The target is glucosamine--fructose-6-phosphate aminotransferase from Pseudomonadota.

Target sequence: MSEKFPMILLPASVGAWGADAFSSTLKAELERLRSDVLPIAHAVGAGNRLDDSDLGIIVNEVRSDESRIYARVGVFFAEIIDCVTCGGGSGMRDEAYCELSVTIDRATGEAGFVPL

Starting minibinder: QKEISDSEYKELLKELKDLLQEYLGNGGDEELYEEIREKIEKLKYEFSDDSQLERLLRIIEKILQQ

Predicted structure:
């Protein structure tokens, strides 16, 4: 039976905590989530489209306590600005960036995302 | 000045993101910081009229200042 709420797990990141590969592991796990999970739509102007086909993550800061890992991550993605008067062209691509607060439970890998 | 091509832009973006990630992942390595700064300044002079690149470079500069 499905869970009552969407739960996002980052098990590889939890497993890598304390290792040199933590940041690259977190980056890779988050990049697989795309915009349907990552709350980045707020960085796109009204009426514009979000393009996450080349979504990139950087890990800006990381800290932890005994129970959780806290990360501030940056998300690079694209905003597509449709040009109605351009005769139906594909629109303009513009670079978009926003930051998220990521909280990861060290015991379960359960993750939460808050826009910054 | 010449505008950056789409393929050049994507390659530079990948290079800058990779350098930035390495810098941040190692807690602010001074050599990586200087390498990123040097690359930013070179790109600013080479492509001074490209507004999309200018926007990207300002984003990266802001990240470095934290």
């Amino acid at each position: 039976m499905s869970e009552k709420f969407p739960m996002i797990l980052l098990p590889a990141s939890v497993g890598a905590w304390g290792a040199d590969a933590f940041s690259s592991t977190l980056k890779a796990e988050l990049e697989r989530l795309r915009s349907d999970v990552l709350p980045i739509a707020h960085a796109v102007g009204a009426g514009n489209r979000l393009d996450d086909s080349d979504l990139g993550i950087i890990v800006n800061e990381v800290r932890s306590d005994e129970s959780r890992i806290y990360a501030r991550v940056g998300v690079f993605f694209a905003e597509i600005i449709d040009c109605v008067t351009c005769g139906g062209g594909s629109g303009m691509r513009d670079e978009a960036y926003c930051e998220l607060s990521v909280t990861i439970d060290r015991a379960t890998g359960e993750a939460g995302f808050v826009p910054l | 000045q010449k505008e950056i091509s789409d393929s050049e832009y994507k390659e530079l973006l990948k290079e800058l993101k990779d350098l930035l990630q390495e810098y941040l992942g190692n807690g602010g390595d001074e050599e990586l910081y200087e390498e990123i700064r040097e690359k930013i300044e070179k790109l600013k002079y080479e492509f001074s009229d490209d507004s999309q690149l200018e926007r990207l470079l300002r984003i990266i500069e802001k990240i470095l200042q934290q």

All structures and binding outcomes here were computed, not measured.

The first candidate was Y9F/I59L. Binder Tyr9 had hydrogen-bonded to target Glu95, and binder Ile59 had packed against target Phe76 and Tyr97. The pair was predicted to diminish binding greatly, and no reliable pose emerged. Losing the hydroxyl or reshaping the aliphatic side chain could each have been responsible.

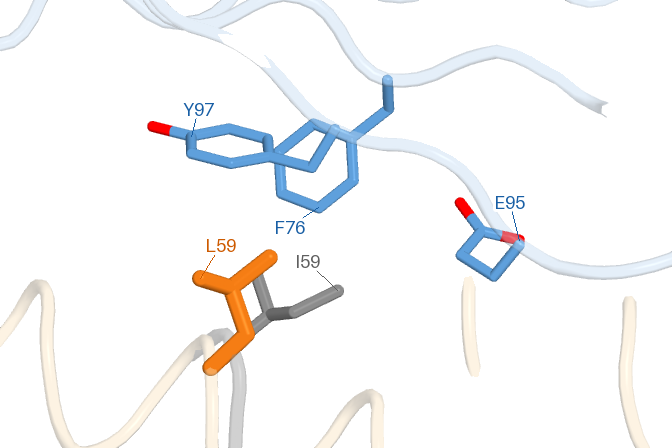
I59L, overlaid on the earlier pose near target Phe76, Glu95 and Tyr97, with the old side chain gray, the new one orange and target residues blue. Dashes in these pictures mark polar contacts in a single prediction; the description keeps to bonds found in a majority of the models.

L20I changed a binder leucine that rested against target Ile58. Predicted binding was essentially unchanged, and the starting sequence remained the working design. Isoleucine only grazed Ile58, suggesting some tolerance for looser hydrophobic packing here.

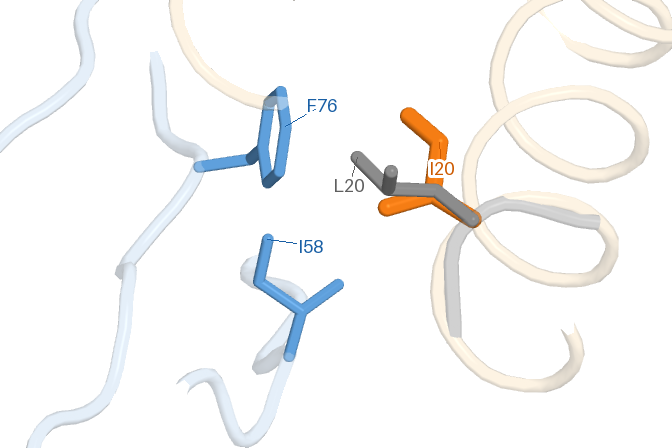
L20I beside target Ile58 and Phe76.

Q21R replaced a glutamine that packed against target Lys27 and Ile58 and hydrogen-bonded to the backbone of target Val59. It was computed to be strongly unfavorable. The complex could not be modelled with confidence, but a longer, positive side chain plausibly suited neither the backbone bond nor the nearby lysine.

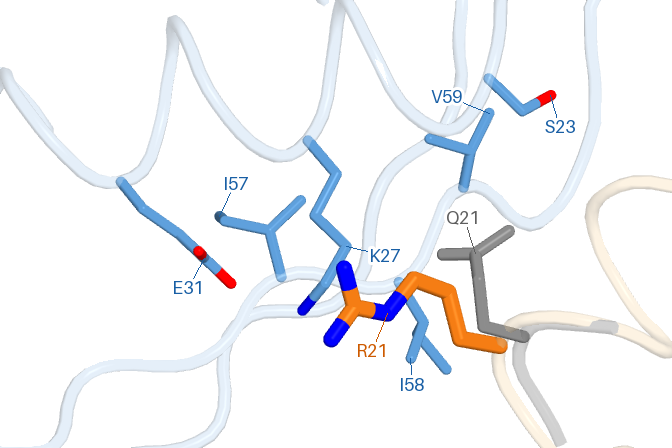
Q21R, overlaid on the earlier pose near target Lys27, Ile58 and Val59.

R55Y exchanged an arginine that hydrogen-bonded to the backbone of target Glu95. This mutation was predicted to weaken binding. With no dependable pose, the cause was uncertain, though a rigid ring may have fitted poorly against the target strand.

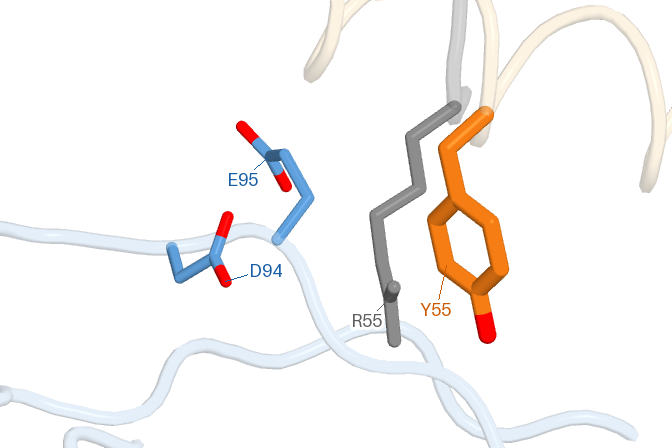
R55Y near target Asp94 and Glu95.

G25D/R55A altered the same arginine along with binder Gly25, which had no consistent target contact. The combination was predicted to boost binding greatly and became the working design. Asp25 lay at the edge of contact with target Ser23, as did Ala55 with target Asp94 and Glu95. Binder Ile59 gained target Ala96, while binder Leu13 and Leu24 loosened from target Glu95 and Ile58, respectively. A small residue at 55 may have let its helix settle better, but neither mutation was tested alone.

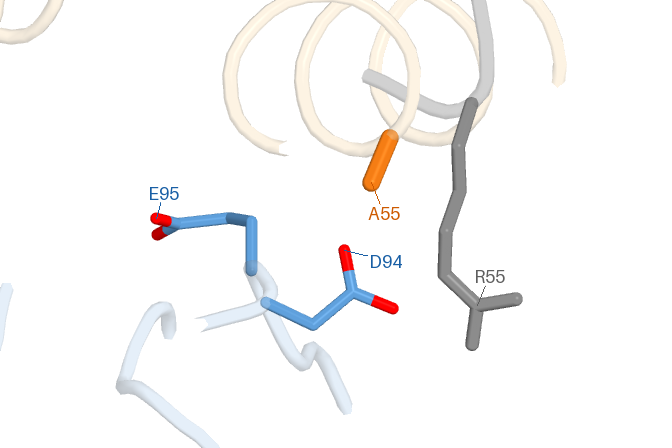
R55A near target Asp94 and Glu95.

In L20I/D25L/L56H, the original binder residues had packed on target Ile58, brushed target Ser23, and packed on target Phe76 and Glu95, respectively. The set was computed to be highly unfavorable. Ile20 again made little contact, Leu25 reached target Val59, and His56 hydrogen-bonded to Glu95 but left Phe76. Since L20I had been neutral earlier, losing Asp25 or the hydrophobic contact at 56 seemed the likelier cause.

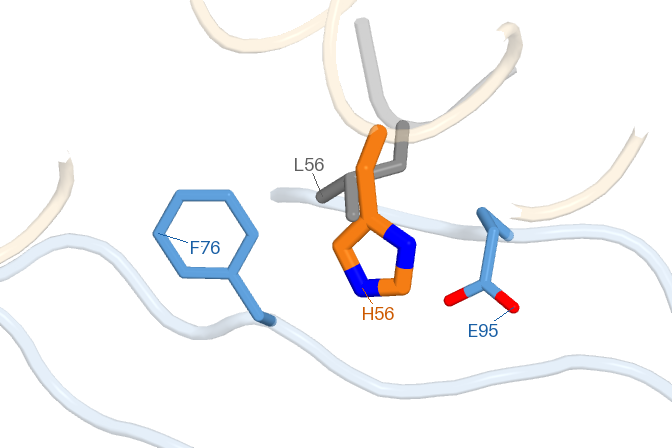
L56H beside target Phe76 and Glu95.

K10R/I59S changed a lysine salt-bridged to target Asp54 and an isoleucine lying against target Phe76, Glu95, Ala96 and Tyr97. Together they were predicted to weaken binding sharply, leaving no trustworthy pose. Arginine preserved the charge, so suspicion fell mainly on placing a small, polar serine against aromatic rings.

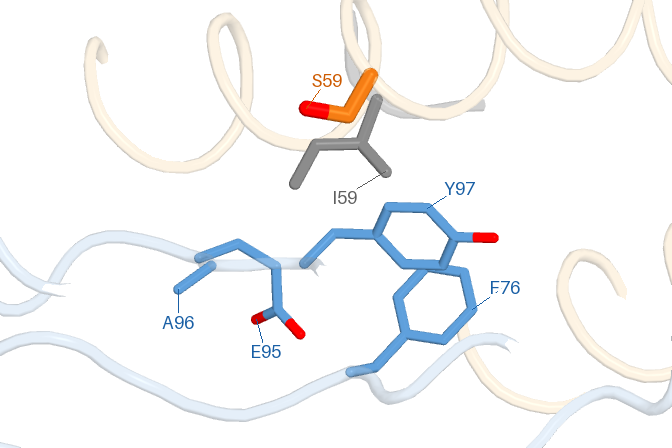
I59S, overlaid on the earlier pose near target Phe76, Glu95, Ala96 and Tyr97.

L13K replaced a leucine that by now only skimmed target Phe76 and Glu95. It was predicted to strengthen binding and was carried forward. Lys13 packed against Glu95 and formed a salt bridge with it, and binder Leu24 regained target Ile58. These gains apparently outweighed the closeness of the positively charged target Arg93.

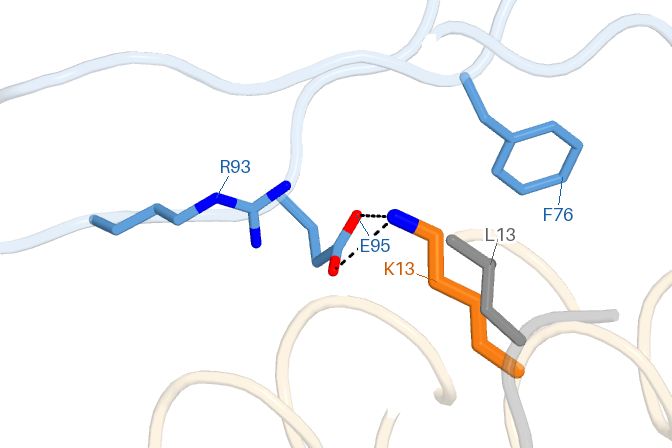
L13K among target Phe76, Arg93 and Glu95.

I59A shortened the binder isoleucine that contacted target Phe76, Glu95 and Tyr97. A large loss of binding was predicted. Alanine retained only Tyr97, and binder Leu24 slipped from target Asn60. This single mutation suggested that position 59 needed enough hydrophobic bulk to span the aromatic patch, consistent with the earlier serine result.

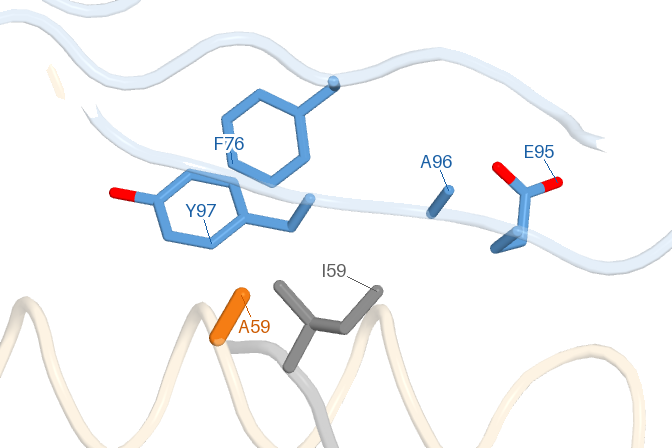
I59A facing target Phe76, Glu95, Ala96 and Tyr97.

Q52E/I63V changed a glutamine hydrogen-bonded to target Arg93 and an isoleucine packed against target Ile58, Phe76 and Tyr97. The pair was computed to be roughly neutral and was not kept. Glu52 formed a salt bridge with Arg93 but approached the like charge of target Glu95, while Val63 lost Phe76. Binder Lys13 traded its packing on Glu95 for a salt bridge to target Asp54. Gains and losses may have cancelled.

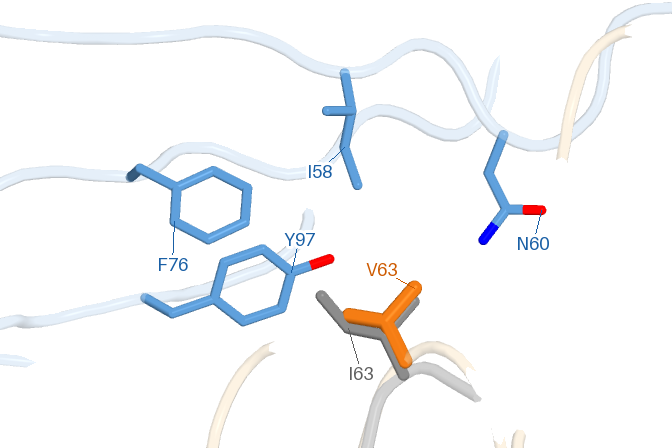
I63V near target Ile58, Phe76 and Tyr97.

Q21E/Q52Y replaced two binder glutamines, the first hydrogen-bonded to the backbone of target Val59 and the second to target Arg93. This candidate was predicted to diminish binding. Glu21 paired with target Lys27 and touched target Ile58, and Tyr52 lay along target Arg93, Asp94 and Glu95. Both hydrogen bonds disappeared, however, as did some packing by binder Lys13 and Leu24. Glutamate lacks the amide's hydrogen-bond donor, which a salt bridge may not have made up for.

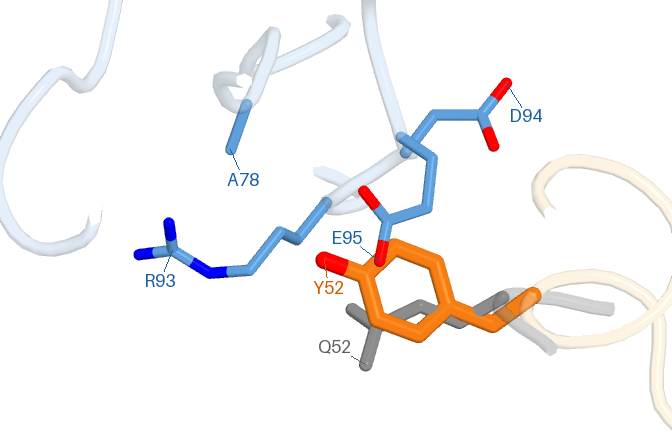
Q52Y alongside target Arg93, Asp94 and Glu95.

Q21R/A55M again changed the glutamine bonded to target Val59, together with the alanine at the fringe of target Asp94 and Glu95. The result was computed to be very unfavorable. The binder adopted a different pose, with Arg21 hydrogen-bonding to target Asn48 and the backbones of target Gly47 and Asp82, and Met55 making no lasting contact. As before, arginine at 21 seemed incompatible with the original arrangement.

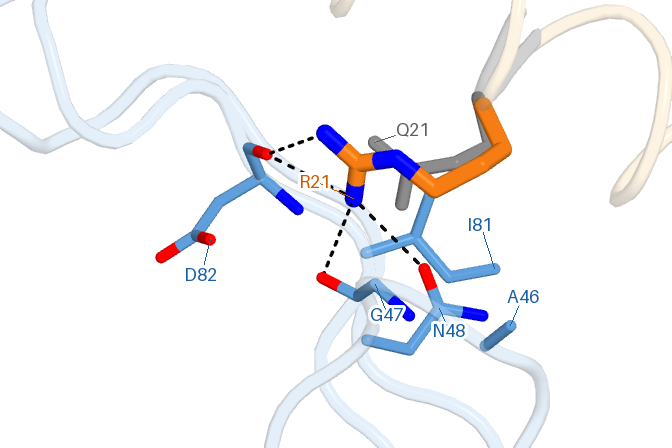
Q21R near target Gly47, Asn48 and Asp82, with the old binder overlaid on the new pose.

Y9H replaced a tyrosine that both packed against target Glu95 and hydrogen-bonded to it. Weaker binding was predicted. Histidine kept the hydrogen bond but not the packing. Binder Gln52 gained a bond to the backbone of target Arg93, while binder Gln66 lost its bond to target Arg72. Tyrosine's larger ring probably contributed something beyond polar contact.

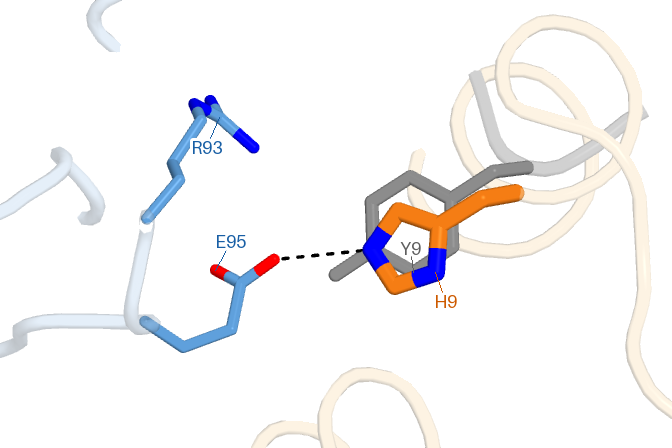
Y9H near target Arg93 and Glu95.

Y9V/L20D/Q21H changed the binder residues that had engaged target Glu95, Ile58 and Val59, respectively. The trio was predicted to diminish binding severely, and no credible pose was found. Blame could not be apportioned, but valine offered no hydroxyl, aspartate put a charge where hydrophobic packing had been, and histidine had a different hydrogen-bonding geometry from glutamine.

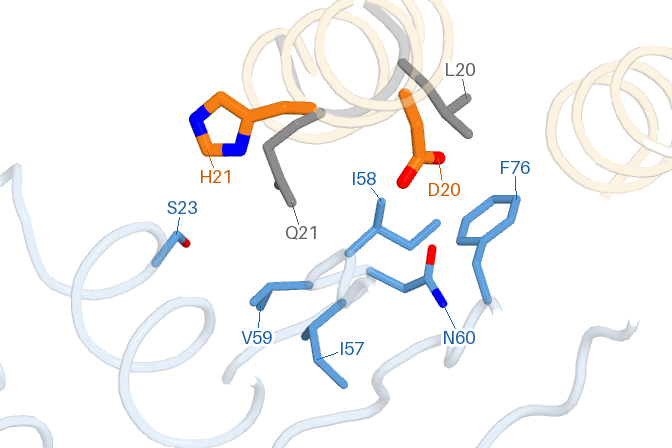
Q21H and L20D, overlaid on the earlier pose near target Ile58, Val59 and Asn60.

Q21I removed the amide that packed against target Val59 and bonded to its backbone. It was computed to be markedly unfavorable. Isoleucine packed on target Lys27 and Ile58 but could not hydrogen-bond, and binder Lys13 lost its packing on target Glu95. Along with the other substitutions at 21, this pointed to a specific need for glutamine's backbone bond.

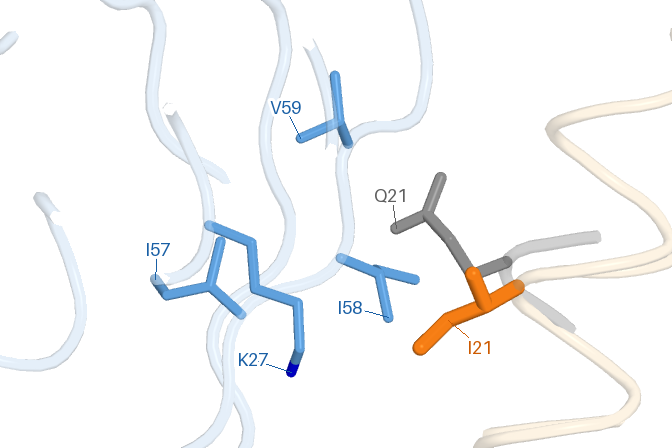
Q21I among target Lys27, Ile58 and Val59.

K13L/K17T/L24Y changed the lysine paired with target Glu95, a lysine resting on target Phe76, and a leucine touching target Ile58 and Asn60. The combination was predicted to strengthen binding and became the working design. Leu13 now packed against target Gly56 and Phe76, Thr17 contacted Ile58 and Phe76 and hydrogen-bonded to target Lys27, and Tyr24 kept only Asn60. Binder Lys10 gained packing on target Asp54, and binder Lys14 formed a salt bridge with target Glu31 despite nearing Lys27, while binder Gln66 lost its bond to target Arg72. Because lysine had earlier outperformed leucine at 13, the preference there may have depended on its neighbors, though no mutation could be credited individually.

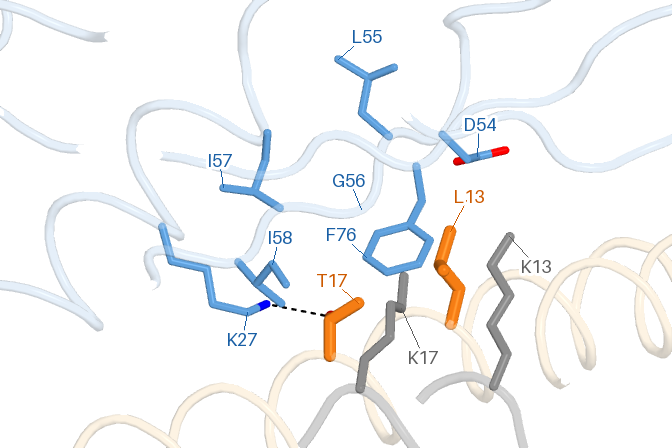
K17T and K13L near target Lys27, Gly56, Ile58 and Phe76.

That design was the best overall. It carried K17T/L24Y/G25D/R55A relative to the start and was predicted to bind far more strongly, with a confidently modelled interface.

Final sequence: QKEISDSEYKELLKELTDLLQEYYDNGGDEELYEEIREKIEKLKYEFSDDSQLEALLRIIEKILQQ

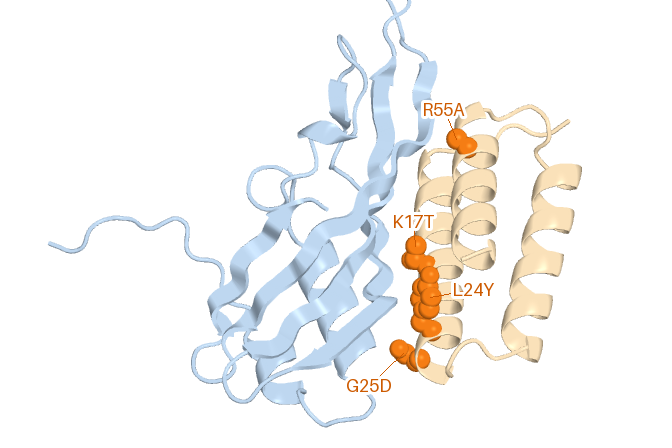
The whole final complex, with the target pale blue, the binder pale orange and side chains that differ from the start as orange spheres.

For this target, the predictions favored hydrophobic cover over its Ile58, Phe76 and Tyr97. Binder Ile59 was central, supported by Leu20, Leu56, Ile60 and Ile63, with some apparent latitude at 20 and 63. They also favored precise polar contacts around that patch: binder Gln21 to the backbone of target Val59, binder Tyr9 to target Glu95, and binder Gln52 to target Arg93 and Glu95. At the rim, binder Lys10, Lys14 and Asp18 complemented target Asp54, Glu31 and Lys27, respectively.

Ala55 with Asp25, and Thr17 with Tyr24 and Leu13, were favored as groups, while position 13 could also use lysine to reach target Glu95. The predictions argued against replacing Gln21 or Tyr9, shrinking Ile59, putting tyrosine at 55 and, less certainly, introducing polar side chains at 20 or 56.